Interviewer: The target is a small primase-like protein from Thermoplasmatales archaeon E-plasma: MQVPVLVEGNHDVEALREIGFKGHIIKINRGLSLDIFAEKIARNFPDVIILMDFDRKGKSIKERLVILLKSYGCNINGDLWDFIMKNYNIKSVEDIPWLVRKVLSDSEFGIKNRF

The starting binder is a 94-residue minibinder: QVKISQSINAFSKGGKTRLLLVKVRRKGRVYTLAFLAKRDKKGKVKAKYMPPEGPGVSAEELAETEEEFEEILEEAKEAVEEEVEEELEAEELQ

The predicted pose of the binder on its target:
């Protein structure tokens, strides 16, 4: 996959690598204003995936990045963020490996999935 | 009518487990489901539905009947298994 994933910090990078994501992961650069960061991203990438923390602060950063990136002509994909935020009780990208391990180790899959 | 929205490798250096977000369009509605997929012990790709844990409105809640939900689930599962089989076969030939 050539579309980069934007995350908040080092632990998020480690979590995505732990679950096997091999693509480009970019951390928010806290030494830059969000506007300047977004401009740099948009210059190099026509599309990005966003995975901020799954809480009010992460939502605020995501919303701000969507506006800025669009203004510079970059499309942002927040589908996974939206889905996780809506459907699971985790607060951080760092927790995704936990969610995945829980699902894979839970043996209730031994019968029909759903009726 | 089934579309893989996102696919992220999960677990292991080779990324043999996939996390997939799938959209199923049916009768003017879009249902979003998440799956984990990998090869089973027999070498066949199997997808496992990731049931939601939170209070959000899921595909299970949006479907009119249990039968409709099962149809949506099976359609999505088949698409996921086919996609991941193709991905893993390509990686294994390298």
């Amino acid at each position: 996959m050539q579309v980069p994933v934007l995350v908040e910090g080092n632990h998020d990078v480690e979590a995505l690598r732990e679950i096997g994501f091999k693509g480009h992961i970019i951390k928010i650069n806290r030494g830059l204003s969000l506007d300047i960061f977004a401009e740099k991203i948009a210059r190099n990438f026509p599309d990005v995936i966003i995975l901020m923390d799954f809480d009010r602060k992460g939502k605020s950063i995501k919303e701000r990045l969507v506006i800025l990136l669009k203004s510079y002509g970059c499309n942002i994909n927040g589908d996974l963020w939206d889905f996780i935020m809506k459907n699971y009780n985790i607060k951080s990208v760092e927790d995704i490996p936990w969610l995945v391990r829980k699902v894979l180790s839970d043996s209730e899959f031994g019968i029909k999935n759903r009726f | 009518q089934v579309k893989i929205s996102q696919s992220i490798n999960a677990f292991s250096k080779g990324g043999k487990t996939r996390l997939l977000l799938v959209k199923v369009r049916r009768k003017g509605r879009v249902y979003t489901l998440a799956f984990l997929a990998k090869r089973d012990k027999k070498g066949k790709v199997k997808a496992k539905y990731m049931p939601p844990e939170g209070p959000g409105v899921s595909a299970e809640e949006l479907a009119e009947t249990e039968e409709e939900f099962e149809e949506i689930l099976e359609e999505a599962k088949e698409a996921v298994e086919e996609e991941v089989e193709e991905e893993l076969e390509a990686e294994e030939l390298q």

Where do they meet?

Designer: The binder's strands cover a largely hydrophobic target surface that includes Ile19, Phe21, Leu80, Phe83 and Val103, while a binder loop runs along target Lys86 to Tyr88. Every structure and binding effect here is computed, not measured. Each variant is compared with the template, the best design so far.

Interviewer: Do F11Y and L36F undermine what the template does well?

Designer: Yes, predicted binding is worse. Binder Leu36 nestles against target Val100, Val103 and Leu104, while binder Phe11 only grazes the target. The variant has no reliable docking arrangement. A ring at 36 may be too bulky, but neither change is isolated.

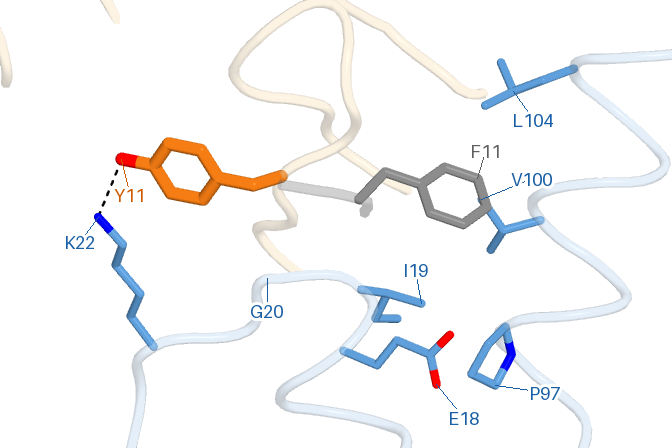
F11Y near target Ile19, Gly20 and Lys22, with the old side chain gray, the new one orange and target residues blue. Here and below, any dashes link polar atoms that lie close in one sampled model; the discussion ignores those that don't recur across predictions.

Interviewer: Are N9Q and L73K favourable or unfavourable?

Designer: Neither; they look neutral in the prediction. Binder position 9 brushes target Phe21 either way. Lys73 gives up the leucine's contact with target Arg114, which appears dispensable. The template stays.

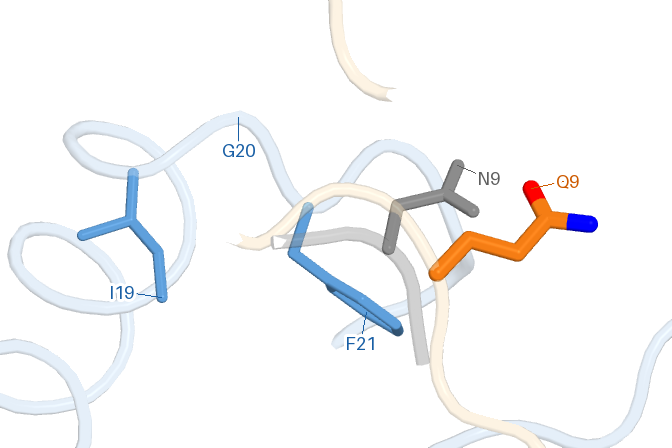
N9Q beside target Ile19, Gly20 and Phe21.

Interviewer: Which way does binding move with A10F and G14S?

Designer: Upward, as predicted, and this becomes the template. Binder Ala10 reaches only target Ile19, whereas phenylalanine also covers Gly20 and Phe21. The backbones of binder Ser7 and Asn9 gain hydrogen bonds to target Gln2. Position 14 has no lasting contact, so the ring is the likelier cause, though the changes come together.

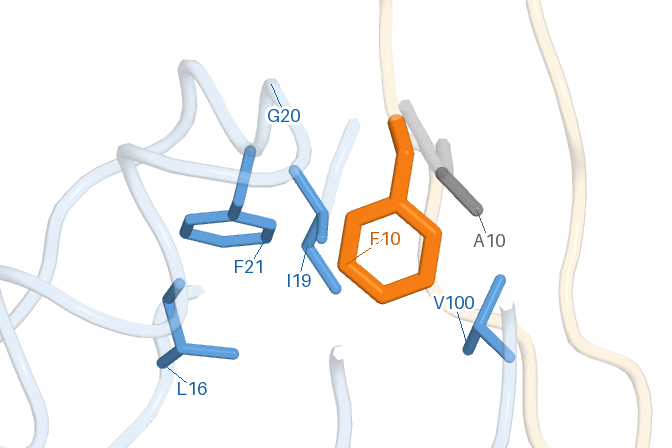
A10F among target Leu16, Ile19, Gly20, Phe21 and Val100.

Interviewer: Do L36M and K46I weaken binding?

Designer: No, predicted binding looks unaffected, and the template stays. Binder Met36 keeps target Leu104 and trades Val100 and Val103 for Phe109, which binder position 46 touches before and after. One flexible, greasy side chain seems able to replace another at 36.

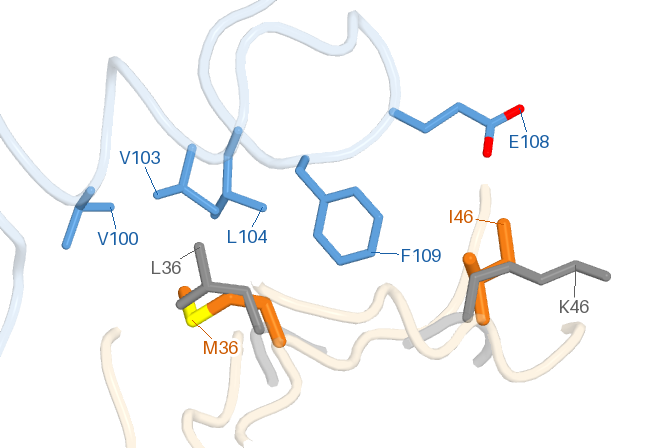
L36M and K46I near target Val100, Val103, Leu104 and Phe109.

Interviewer: True or false: S5H would favour binding.

Designer: False; it is predicted to disfavour it. Histidine keeps binder Ser5's hydrogen bond to target Asp79, but the backbone bond to target Asn77 disappears. The strand loses further bonds to target Asn77 and Gln2, suggesting that the larger ring displaces it.

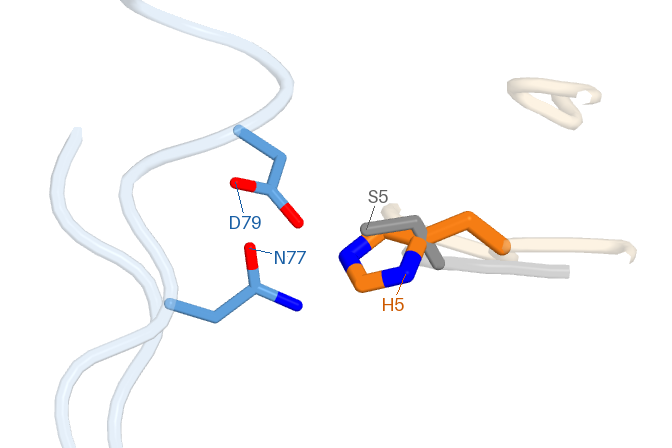
S5H beside target Asn77 and Asp79.

Interviewer: Could you say whether K38R and G54K are favourable?

Designer: Yes, they are predicted to be, and both carry forward. Binder position 38 touches target Phe109 either way. Binder Gly54 hardly meets target Asn87, but Lys54 lies along Lys86, Asn87 and Tyr88, hydrogen-bonding to the backbones of Met85 and Asn87. Binder Val57 and Ser58 also gain contacts. A better-seated loop probably explains the gain, although G54K is not isolated.

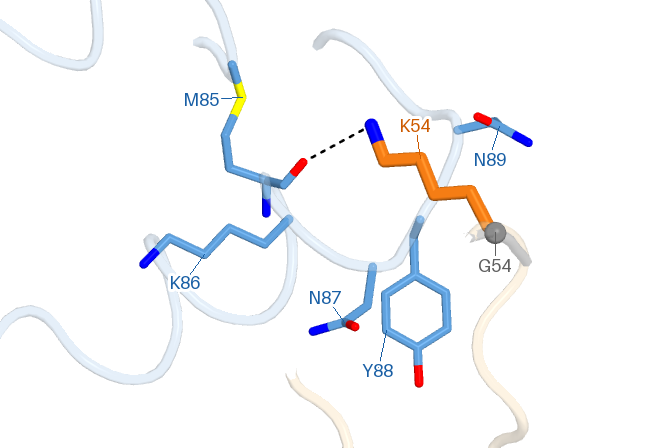
G54K along target Met85 to Asn89.

Interviewer: Does N9P undermine the template?

Designer: Yes, the predicted loss is large. Binder Asn9 hydrogen-bonds to target Gln2 through backbone and side chain, while proline merely skims target Phe21. Binder Ser7 loses its bond to Gln2 too. Proline has no backbone NH and bends strands, which plausibly disrupts this edge.

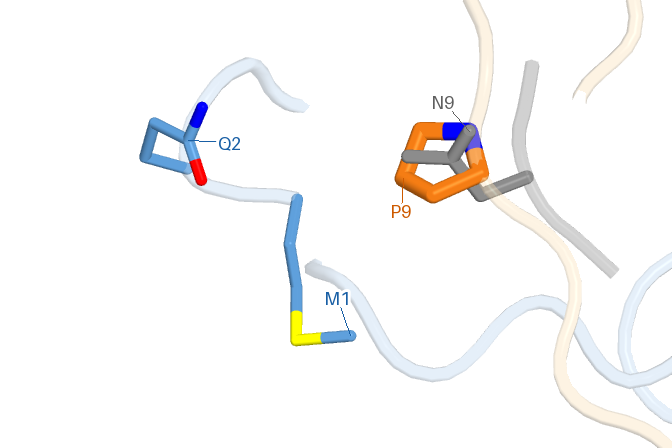
N9P near target Met1 and Gln2.

Interviewer: Is L21R favourable or unfavourable?

Designer: Unfavourable in the prediction. Binder Leu21 rests against target Asp79, Leu80 and Phe83. Arginine keeps only Phe83, forms no salt bridge with Asp79, and the binder shifts. A long, charged side chain seems ill suited to this hydrophobic spot.

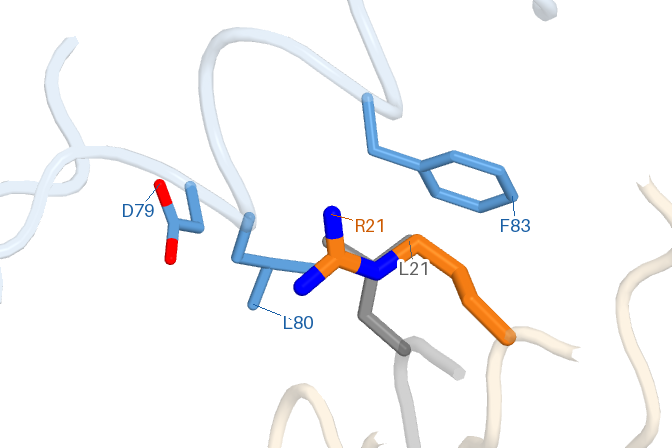
L21R beside target Asp79, Leu80 and Phe83.

Interviewer: In which direction does A34L take binding?

Designer: Upward, by prediction, giving a new template. Binder Ala34 touches target Phe83, and leucine extends to Tyr88 as well. It probably fills spare room by these aromatic rings, outweighing a lost hydrogen bond between binder Ser5 and target Asp79.

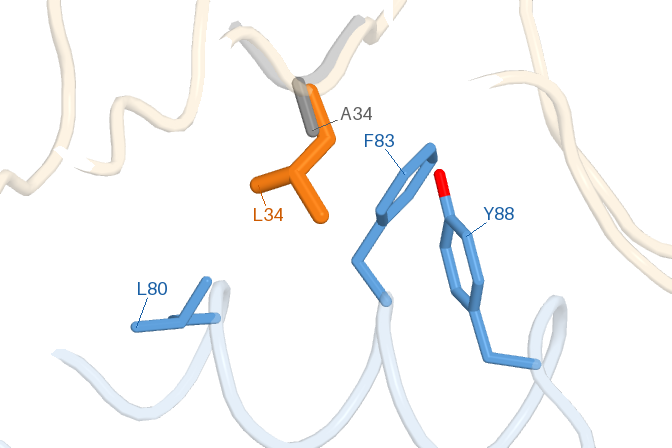
A34L near target Leu80, Phe83 and Tyr88.

Interviewer: Do L21R and L34V weaken binding?

Designer: Yes, severely in the prediction. The template's two leucines share target Phe83, and without them no dependable placement emerges. Arg21 is already unfavourable alone; the shorter valine may compound that, but its share is unknown.

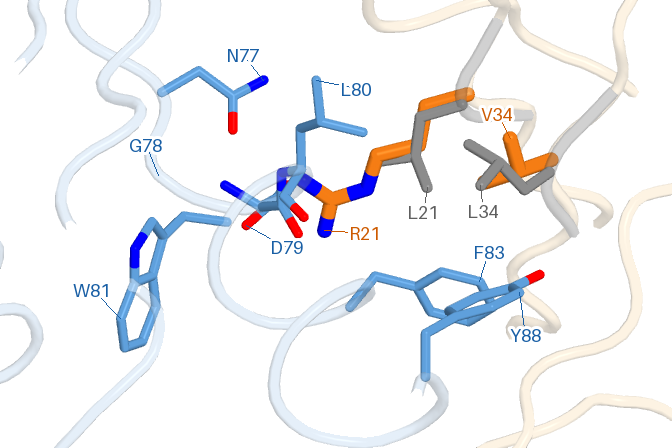
L21R and L34V, overlaid on the template's pose, near target Asp79, Leu80, Phe83 and Tyr88.

Interviewer: True or false: K13R and L36K would favour binding.

Designer: False; predicted binding is far worse. Binder position 13 stays clear of lasting contact. Lys36 loses target Val100 and Leu104, keeps Val103, and reaches Phe109 and the backbone of Lys102 as the binder shifts. Charge on this hydrophobic patch is the likely problem.

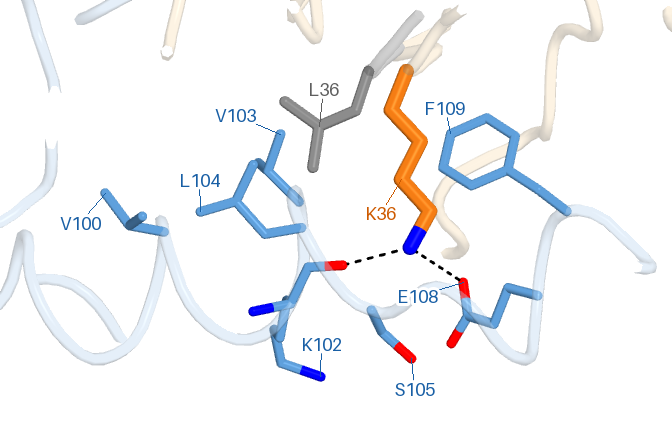
L36K near target Val100, Lys102, Val103, Leu104 and Phe109.

Interviewer: Is N9P a favourable change now that the template carries Leu34?

Designer: No, it is still predicted to be unfavourable, though less so. Proline touches target Gln2 this time, but the hydrogen bonds to it from binder positions 7 and 9 vanish again. Touching apparently cannot substitute for them.

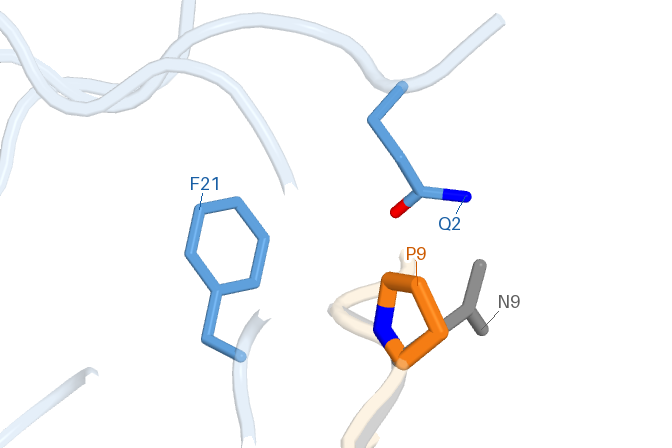
N9P near target Gln2 and Phe21.

Interviewer: Do F10M and L36R undermine the template?

Designer: Yes, the computed drop is large. Binder Met10 keeps only target Ile19, losing Gly20 and Phe21, and binder Arg36 loses target Val100. The strand's backbone bonds to target Gln2 also go. Both hydrophobic patches are less well covered, so either change could be responsible.

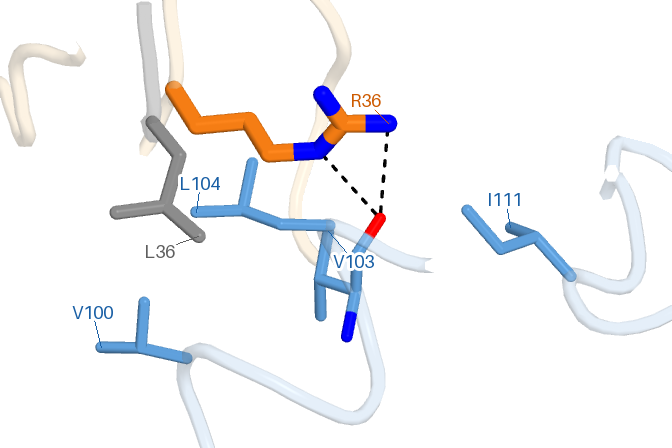
L36R near target Val100, Val103 and Leu104.

Interviewer: Are Q6E and F11E favourable or unfavourable?

Designer: Favourable, as modelled, and both enter the template. Binder Glu6 keeps target Ile49 and Leu80, but its hydrogen bonds go to the backbones of Asp79 and Leu80 instead of Asn77 and Leu80. A carboxylate may suit the NH groups exposed where that helix begins. Binder Glu11 preserves the backbone bond to target Gly20 and the contact with Lys22, whose charge may complement it. Neither can be credited alone.

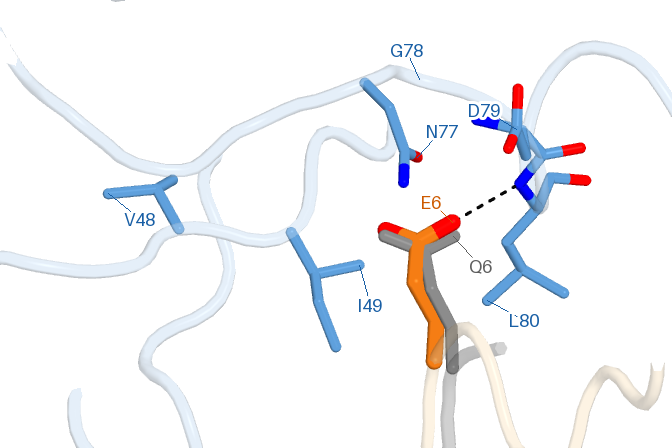
Q6E near target Ile49, Asn77, Asp79 and Leu80.

Interviewer: Where does binding go with K23E and E53K?

Designer: Steeply downward in the prediction. Binder Lys23 forms a salt bridge with target Asp79, and glutamate puts like charges together instead. Binder Glu6 also loses its bond to Asp79. Binder Lys53 still meets target Asn87, Tyr88 and Asn89, so repulsion at 23 is the clearer suspect, though both reversals may matter.

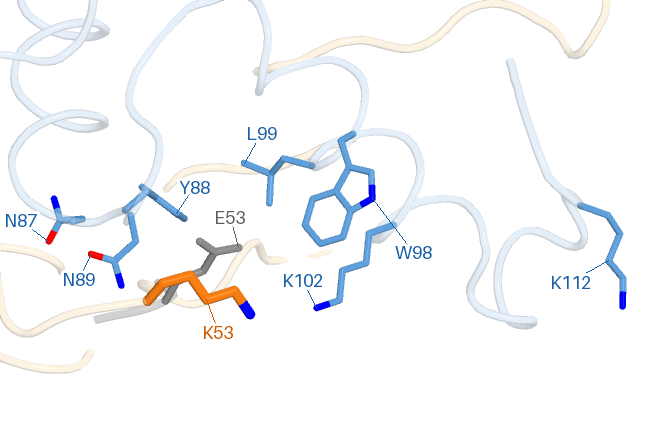
E53K near target Asn87, Tyr88, Asn89 and Lys102.

Interviewer: Does F10Y weaken binding?

Designer: Yes, predicted binding falls sharply. Tyrosine keeps target Ile19 and Phe21 but loses Gly20. Binder Ser7 loses its bond to target Gln2, and binder Ile8 leaves target Ile49. The added hydroxyl may fit poorly in these nonpolar surroundings and nudge the strand aside.

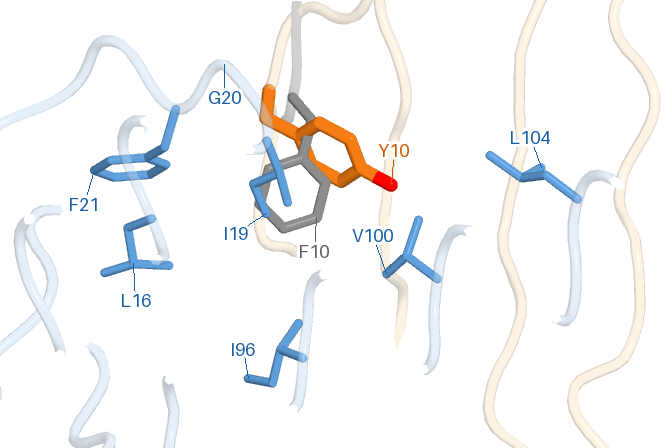
F10Y among target Leu16, Ile19, Gly20, Phe21 and Val100.

Interviewer: True or false: I8P and T32F would favour binding.

Designer: False; they are predicted to disfavour it strongly. Binder Pro8 keeps target Phe21 and Leu80 but exchanges Ile49 for Val5, and binder Glu6 loses its bonds to target Asp79 and Leu80. Binder position 32 touches target Phe83 either way. Proline probably distorts the strand, though crowding by Phe32 cannot be excluded.

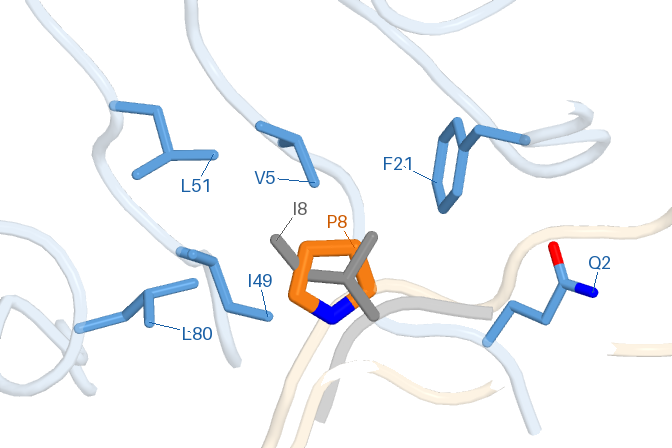
I8P near target Val5, Phe21, Ile49 and Leu80.

Interviewer: Would you call E66Q and E70M favourable?

Designer: They are predicted to be neutral, so the template stays. Binder position 66 loses its contact with target Phe115, and position 70 its salt bridge with target Arg114. These peripheral interactions seem to add little.

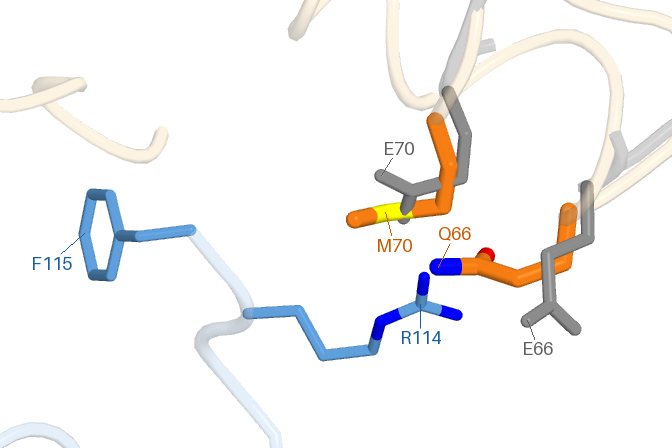
E66Q and E70M near target Arg114 and Phe115.

Interviewer: Which design comes out best overall?

Designer: The one carrying Q6E, A10F, F11E, G14S, A34L, K38R and G54K. It has a confidently modelled interface and is predicted to bind far better than the start: QVKISESINFESKSGKTRLLLVKVRRKGRVYTLLFLARRDKKGKVKAKYMPPEKPGVSAEELAETEEEFEEILEEAKEAVEEEVEEELEAEELQ

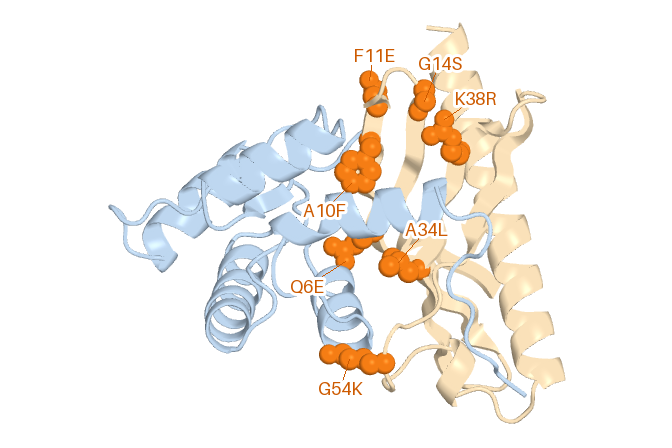
The final complex, with the target pale blue, the binder pale orange and side chains that differ from the start as orange spheres.

Interviewer: So what does this target want from a binder?

Designer: The predictions favour close hydrophobic coverage. That means binder Phe10 over target Ile19 to Phe21, Ile8 against target Phe21, Ile49 and Leu80, and leucines at 21 and 34 around target Phe83. Binder position 36 suits leucine, or possibly methionine, beside target Leu104.

Around that core, they favour an undistorted first strand bonding to target Gln2 and Gly20, with a small serine at 5 and glutamates at 6 and 11. They also favour binder Lys23 opposite target Asp79, and a loop carrying Lys54 along the target backbone near Asn87. The binder helix's contacts with target Arg114 and Phe115 look optional.

They argue against proline in the first strand, histidine at 5, tyrosine at 10 and arginine at 21. On evidence from paired changes only, they also discourage a positive charge or an aromatic ring at 36, and a negative charge at 23.